# A nanobody against the ribonuclease P protein of Taylorella

The starting design was a 115-residue nanobody that sat across a helix and neighbouring loops of the Taylorella ribonuclease P protein component. All structures were computed, and each change in binding reflected a structure prediction model's assessment of the interface, not a measurement.

Target: MLSNEESSFSKRVRLLNPSEFDQVFKKRMIKRGVFLTLHYSKNDFDYPRLGLVIAKKFFKKAVQRNAIKRILREEFRVRKLQLSSNDYVFRAHKALPPMTLTELKRITKTDVLDLFNRIERNDK

Starting binder: QVQLVESGGGLVQAGGSLRLSCAASGFTFPIHLDAWYRQAPGKEREWVAAILVSDGSTKYADSVKGRFTISRDNAKNTVYLQMNSLKPEDTAVYYCYVISRGDYWGQGTQVTVSA

The predicted pose of the binder on its target:
Amino acid sequence: MLSNEESSFSKRVRLLNPSEFDQVFKKRMIKRGVFLTLHYSKNDFDYPRLGLVIAKKFFKKAVQRNAIKRILREEFRVRKLQLSSNDYVFRAHKALPPMTLTELKRITKTDVLDLFNRIERNDK
Amino acid sequence: QVQLVESGGGLVQAGGSLRLSCAASGFTFPIHLDAWYRQAPGKEREWVAAILVSDGSTKYADSVKGRFTISRDNAKNTVYLQMNSLKPEDTAVYYCYVISRGDYWGQGTQVTVSA
């Protein structure tokens, strides 16, 4: 039985500086979900990378922003071997109605899964 | 295909009541949240009320607390907005909003409250 490998979210797979984000946004390759927009662009590596933009203007509480970011990182982590060698940026594009943190997590996960599925269909 | 069918709008005198309905059909993924928004002439669309499907908890904008009640019939997949003690300021197009796998808007129903 293979053990679950600890898969860390290393700096290698992160977009870190503004110019890297700008490069992805310039390509205008996007899929819009409920409150997340997935921007993507081919990179010159043999692995995918992830960037996150969850603005305070849409989610005032740090606990909300951190919950969203954690789910995005986890869904990227578990899909890393399947994803094309693109830079992927998730960007919040609107606020949601007031809700519990539990429901925000559910909606976030559903939105992320849908966005990744739509990209995967296009890559085939 | 997903459909949201709104009903119950109309003209009512101040102090009166209306009940809006939004019947949802064609969803193959669970609904997480139902909400009502409204847009008055010359104003931005604003959130009015929300209900979470998982536990039935409700939230309201301050301007409608104590006067409006959102509810859901899970068997009919229908959300309601009971609007009591209506004021001219409540005059707007009311929109049903549903979050499931994606999000969905109704066409809107006009509510007009005369003095």

Numbering is sequential along each chain, and residues belong to the binder unless marked as the target's. Phe29, His32, Leu52, Ser54, Ile99 and Arg101 lined the target helix from Glu103 to Asp114. Leu33, Tyr37, Trp47 and Lys59 covered the target's Pro97–Met99 loop, while Tyr97 and Asp103 met target Lys94. Each variant was built on and compared with the parent sequence, meaning the best design up to that point.

## The polar contacts of CDR2 and CDR3

The first variant tried leucine 52 to aspartate with tyrosine 97 to phenylalanine, and modelled binding dropped sharply. Leu52 had rested against target Met99 and Glu103, and Tyr97 had hydrogen-bonded to target Lys94. No reliable pose emerged, but placing an acid beside a glutamate and removing the tyrosine hydroxyl were both plausible costs.

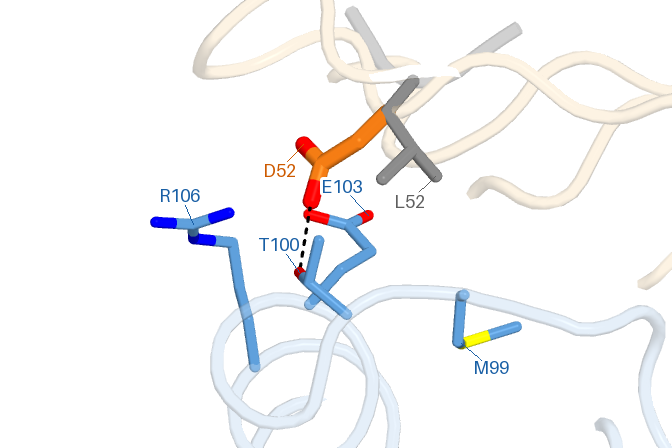
Leucine 52 to aspartate near target Met99, Glu103 and Arg106, with the old side chain gray, the new one orange and target residues blue. Dashes in these pictures mark polar contacts in a single prediction; the description keeps to bonds found in a majority of the models.

For this binder, serine 54 to lysine, tyrosine 97 to lysine and serine 100 to threonine were predicted to hinder binding severely. Ser54 had hydrogen-bonded to target Glu103, while Ser100 had only grazed target Thr110. The new placement was uncertain, though Lys97 would probably have faced repulsion from target Lys94.

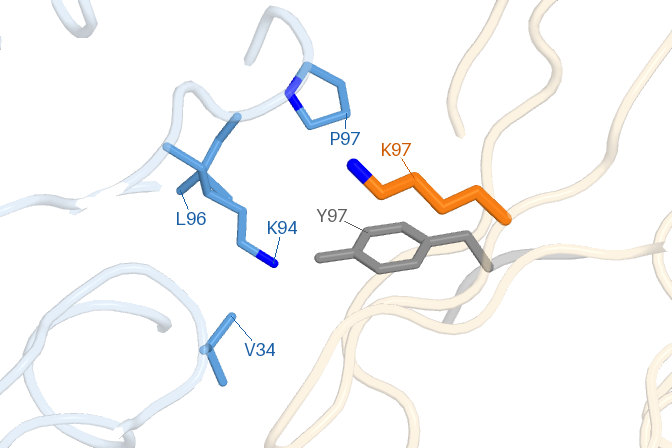
Tyrosine 97 to lysine beside target Val34, Lys94, Leu96 and Pro97.

Serine 100 to lysine with arginine 101 to leucine: predicted binding deteriorated greatly versus the parent sequence. Arg101 had leaned on target Thr110 and formed a salt bridge with target Asp114. Leucine could not supply that charge pairing, a likely cost, although there was no dependable pose to inspect.

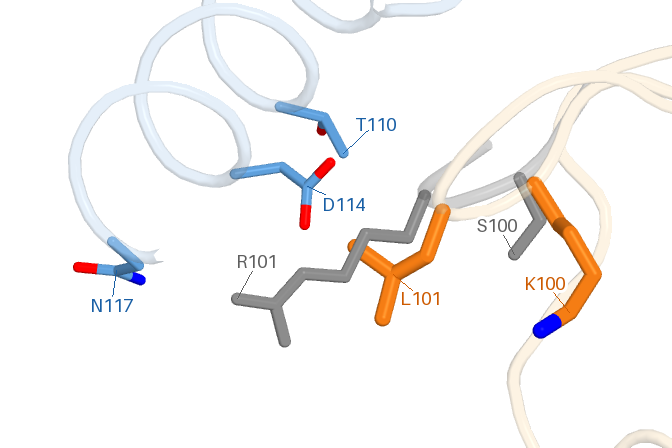
Arginine 101 to leucine and serine 100 to lysine near target Thr110, Asp114 and Asn117.

The model placed aspartate 55 to asparagine with aspartate 103 to alanine far below the parent sequence. Asp55 had lacked a consistent partner, whereas Asp103 had touched target Val34 and paired with target Lys94. That made the missing salt bridge the likelier cause, though the complex was left unresolved.

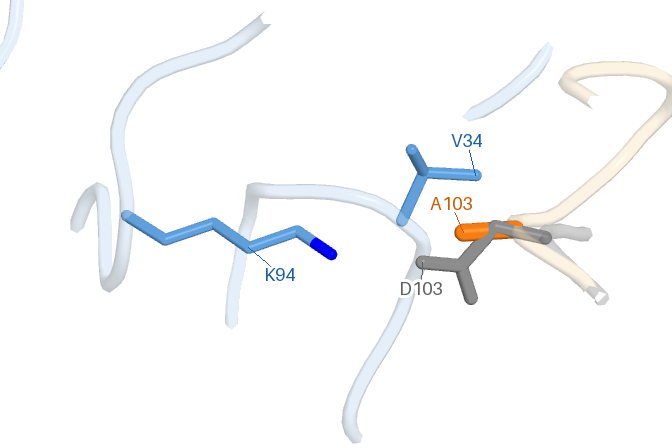
Aspartate 103 to alanine, overlaid on the earlier pose, with target Val34 and Lys94.

Adding valine 53 to arginine and serine 54 to arginine was expected to make binding tighter. Position 53 had no lasting target contact before or after. Arg54 gave up the serine's hydrogen bond to target Glu103 and lay against target Arg106, close to a like charge, so the contacts did not explain the gain. Both edits entered the parent sequence.

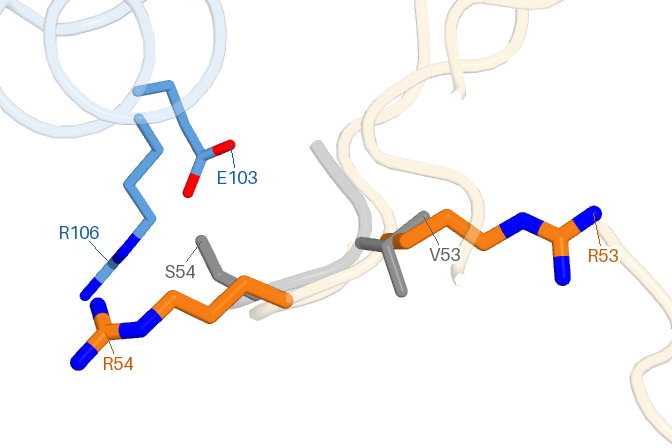
Serine 54 to arginine and valine 53 to arginine, with target Glu103 and Arg106.

## CDR3 between target Lys94 and Asp114

Tyrosine 97 to leucine with serine 100 to glycine greatly weakened predicted binding. The model could not settle on a placement. Leucine lacked the hydroxyl that had reached target Lys94 and the ring that had met target Pro97, and glycine may have loosened the loop.

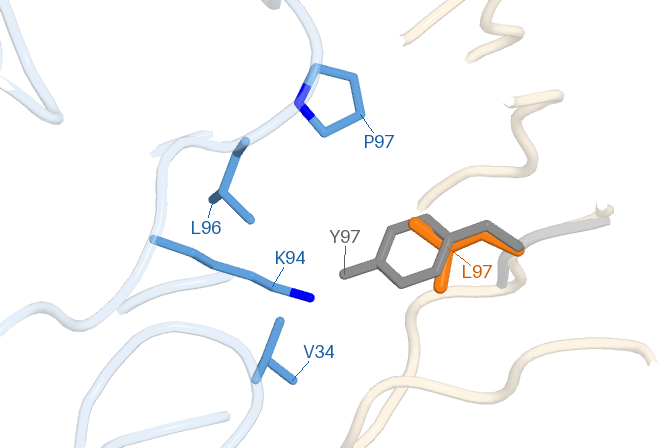
Tyrosine 97 to leucine, overlaid on the earlier pose, with target Val34, Lys94 and Pro97.

Another variant tried tyrosine 97 to phenylalanine with aspartate 103 to leucine, and modelled binding fell steeply. These edits removed both polar partners of target Lys94. No trustworthy pose remained, perhaps because two hydrophobic side chains offered nothing to the lysine's charged tip.

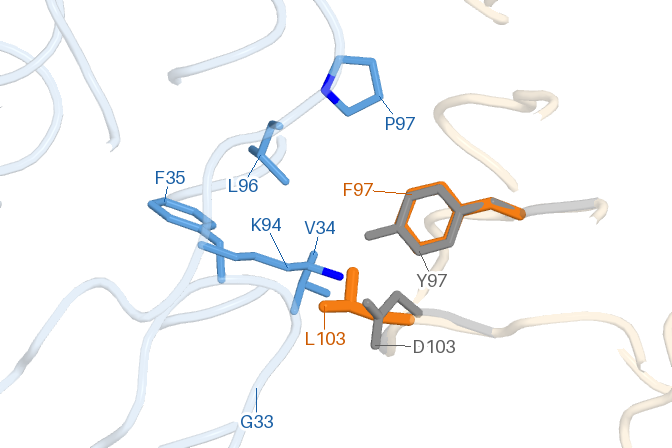
Aspartate 103 to leucine and tyrosine 97 to phenylalanine, overlaid on the earlier pose, with target Val34, Lys94 and Pro97.

Together, tyrosine 97 to proline, arginine 101 to leucine and glycine 102 to asparagine were predicted to hinder binding badly. The groups that had bonded to target Lys94 and Asp114 were gone, while Gly102 had merely brushed target Val34. Proline may also have distorted the base of CDR3, but the structure was too uncertain to tell.

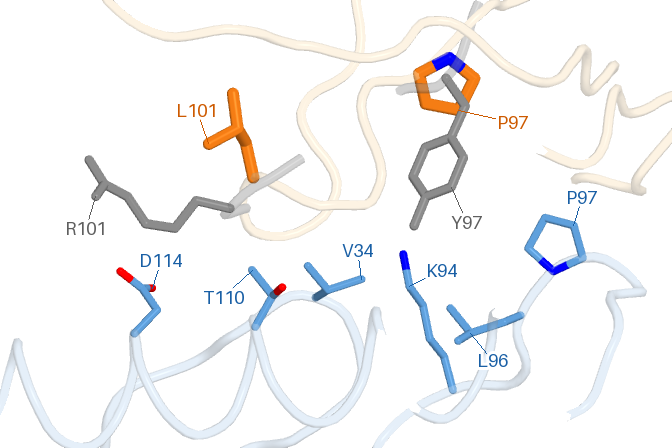
Arginine 101 to leucine and tyrosine 97 to proline, overlaid on the earlier pose, with target Lys94, Pro97, Thr110 and Asp114.

## The target's proline loop and adjoining helix

Leucine 33 to alanine with arginine 54 to glutamate: computed binding deteriorated by a wide margin. Ala33 lost the leucine's contact with target Pro97. Glu54 gained a salt bridge to target Arg106 but also sat near the like charge of target Glu103. The binder shifted, breaking the His32 hydrogen bond to target Thr110, parting Tyr37 from target Pro97 and bringing Arg101 near target Arg118. The new ion pair apparently could not compensate.

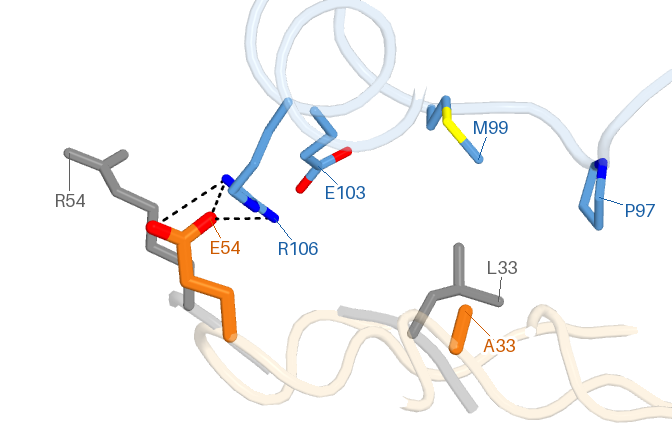
Arginine 54 to glutamate and leucine 33 to alanine, with target Pro97, Met99, Glu103 and Arg106.

The prediction for phenylalanine 29 to tyrosine, leucine 33 to asparagine and isoleucine 99 to valine came in far below the parent sequence. Phe29 had covered target Thr110, Leu33 target Pro97, and Ile99 target Val34 and Ile107. Making these side chains smaller or more polar probably eroded hydrophobic contact, though no clear pose was available to confirm it.

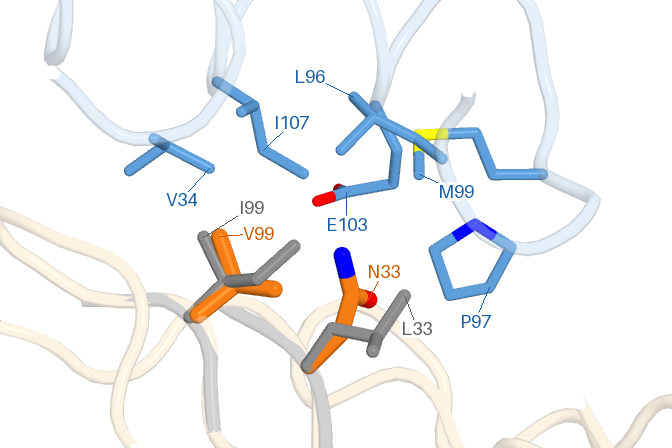
Isoleucine 99 to valine and leucine 33 to asparagine, overlaid on the earlier pose, with target Val34, Pro97, Met99 and Ile107.

Adding leucine 52 to asparagine, tyrosine 97 to isoleucine and arginine 101 to aspartate was expected to make binding much weaker. The old side chains had met target Glu103, Lys94 and Asp114, respectively. The new arrangement was undetermined, but the charge reversal at 101 could have turned a salt bridge into repulsion.

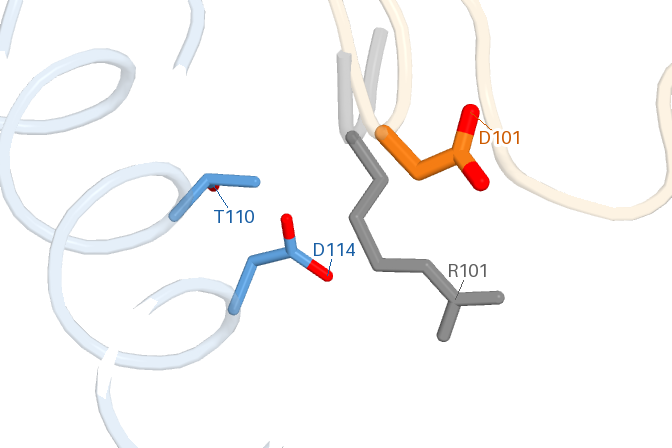
Arginine 101 to aspartate, overlaid on the earlier pose, with target Thr110 and Asp114.

Histidine 32 to threonine with leucine 52 to threonine weakened predicted binding. His32 had nestled against target Arg106 and Ile107 and hydrogen-bonded to target Thr110, whereas the shorter Thr32 scarcely reached the helix. Thr52 kept contact with target Glu103 and Leu33 picked up target Met99, so the histidine looked like the larger loss.

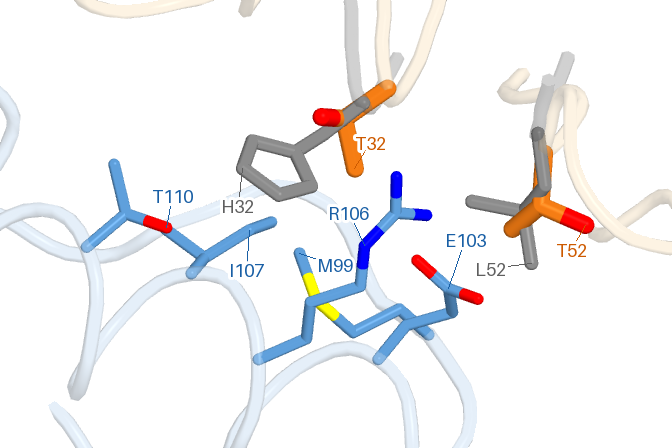
Histidine 32 to threonine and leucine 52 to threonine, with target Glu103, Arg106, Ile107 and Thr110.

## CDR1 and CDR2 around target Met99 and Glu103

The next variant tried leucine 52 to isoleucine, arginine 54 to serine and glycine 102 to leucine, and modelled binding rose. Ile52 reached target Met99 and Thr100 as well as Glu103, and Leu33 also met target Met99. The restored Ser54 hydrogen-bonded to target Glu103 and Arg106, suggesting that a small neutral hydroxyl suited a spot between opposite charges. Leu102 only skimmed target Val34 and Asp114. All three edits were carried forward, along with the earlier Arg53.

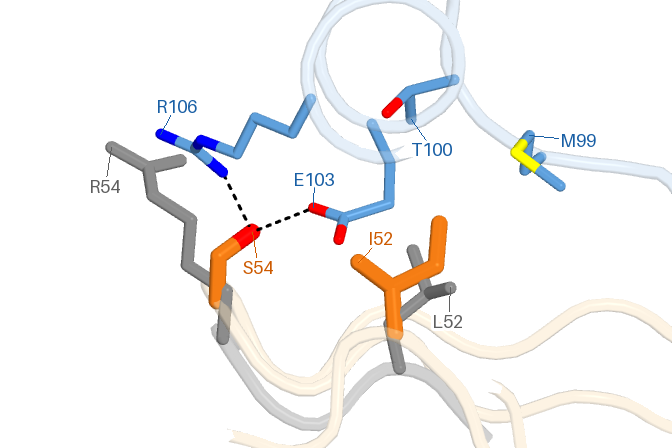
Leucine 52 to isoleucine and arginine 54 to serine, with target Met99, Thr100, Glu103 and Arg106.

For this binder, isoleucine 52 to tyrosine with serine 54 to glycine was predicted to hinder binding. Tyr52 hydrogen-bonded to the backbone of target Pro98, but Leu33 lost target Pro97 and Met99, possibly crowded out by the ring. Gly54 held target Glu103 through its backbone alone. That glutamate also lost its hydrogen bond with His32 and now lay near the like charge of Asp55.

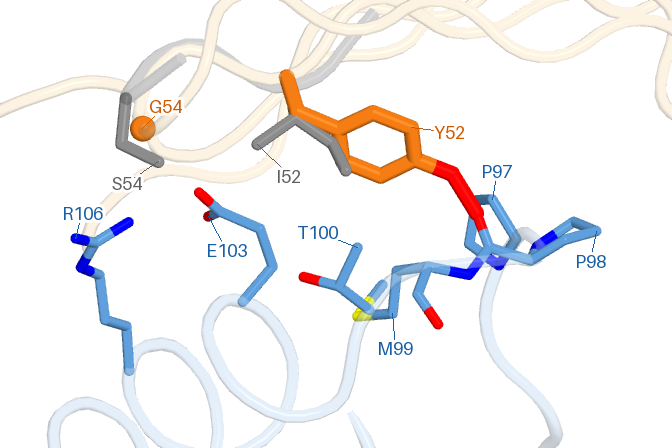
Isoleucine 52 to tyrosine and serine 54 to glycine, with target Pro97, Pro98, Met99 and Glu103.

Leucine 33 to isoleucine, serine 57 to asparagine and serine 100 to proline: predicted binding deteriorated heavily. Leu33 had lain against target Pro97 and Met99, while the serines had made only glancing contact with target Thr100 and Thr110. No convincing pose formed, and either the altered branching at 33 or a proline constraint in CDR3 could have contributed.

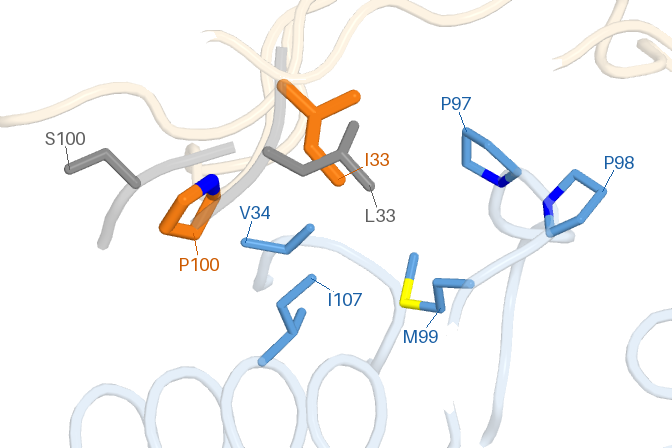
Leucine 33 to isoleucine and serine 100 to proline, with target Val34, Pro97, Met99 and Ile107.

The model placed leucine 33 to tyrosine with isoleucine 52 to leucine above the parent sequence. Tyr33 spread across target Pro97, Pro98 and Met99 and hydrogen-bonded to the backbone of target Pro98. Aromatic rings often fit well against prolines, and Leu52 kept the isoleucine's partners, so the tyrosine was a plausible contributor, though never tested alone.

Nearby, Lys59 gained target Met99. Ser54 lost its bond to target Arg106 but added contact with target Thr102 and a backbone hydrogen bond to target Glu103. His32 no longer bonded to that glutamate, and Tyr37 left target Pro97. Both edits were kept.

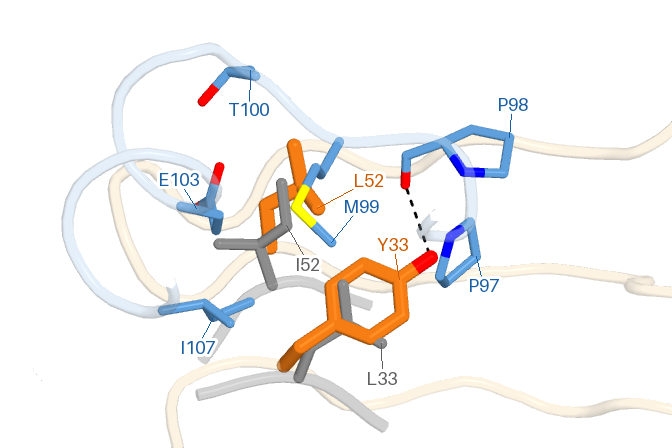
Leucine 33 to tyrosine and isoleucine 52 to leucine, with target Pro97, Pro98, Met99 and Glu103.

Adding tyrosine 33 to phenylalanine and serine 54 to arginine was expected to make binding far weaker. Phe33 retained target Pro97 and Met99 but lost target Pro98, and Arg54 exchanged hydrogen bonds with target Glu103 for a place near positively charged target Arg106. His32 lost target Ile107 and Thr110, and Leu52 lost target Met99, although Tyr97 regained target Lys94 and Pro97. Since Arg54 had appeared in an earlier predicted gain, its cost may have depended on its neighbours, or the missing hydroxyl at 33 may have mattered more.

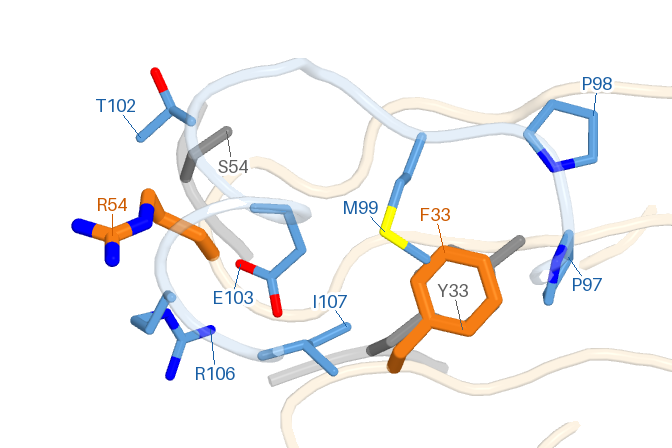
Tyrosine 33 to phenylalanine and serine 54 to arginine, with target Pro97, Pro98, Met99, Glu103 and Arg106.

## Position 52 and the patch at target Val34

Leucine 52 to asparagine with aspartate 103 to phenylalanine sharply weakened computed binding. The binder had no well-defined position. Asparagine offered less nonpolar surface to target Met99, and phenylalanine could not replace the salt bridge to target Lys94, so both edits may have hurt.

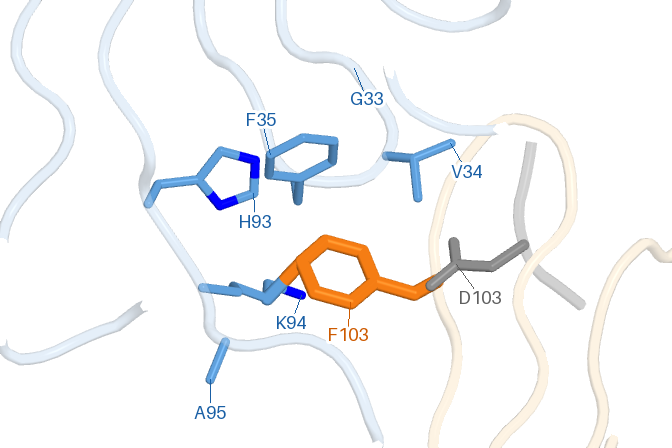
Aspartate 103 to phenylalanine near target Val34, Phe35, His93 and Lys94.

A further variant tried leucine 52 to phenylalanine, serine 54 to asparagine and isoleucine 99 to phenylalanine, and modelled binding plunged. Leu52 and Ser54 had both engaged target Glu103, and Ile99 had fitted against target Val34 and Ile107. The larger replacements may have overfilled these spaces, but the pose was too doubtful to show it.

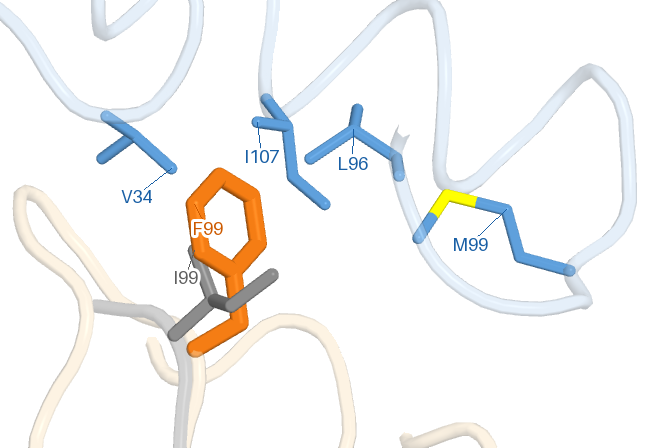
Isoleucine 99 to phenylalanine, overlaid on the earlier pose, with target Val34, Leu96, Met99 and Ile107.

## The whole interface

The best design came from the variant that introduced Tyr33. It ranked far above the start in predicted binding and had a confidently modelled interface. Its net edits were leucine 33 to tyrosine, valine 53 to arginine and glycine 102 to leucine, since positions 52 and 54 had returned to their original residues.

Final binder: QVQLVESGGGLVQAGGSLRLSCAASGFTFPIHYDAWYRQAPGKEREWVAAILRSDGSTKYADSVKGRFTISRDNAKNTVYLQMNSLKPEDTAVYYCYVISRLDYWGQGTQVTVSA

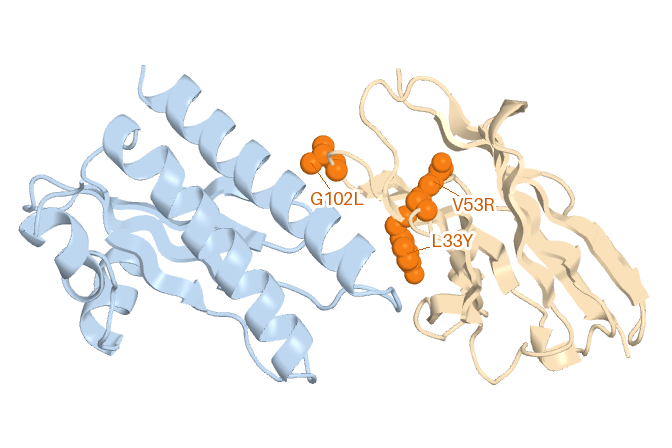
The final complex, with the target pale blue, the binder pale orange and side chains that differ from the start as orange spheres.

The predictions favored a hydrogen-bonding aromatic at binder position 33, covering the target's proline loop alongside Trp47 and Lys59. Around target Glu103 they favored leucine or isoleucine at 52 and a small hydroxyl at 54, with Arg53 bonding through its backbone. Phe29, His32 and aliphatic Ile99 covered the helix, while positive Arg101 and negative Asp103 paired with target Asp114 and Lys94.

They disfavored variants that removed either salt bridge, shortened 32 or 33, resized 99, or put polar or aromatic residues at 52. Every variant replacing Tyr97 also fared poorly, although it was not among the final design's contacts. Because edits always came in groups, each of these preferences was an inference from combinations.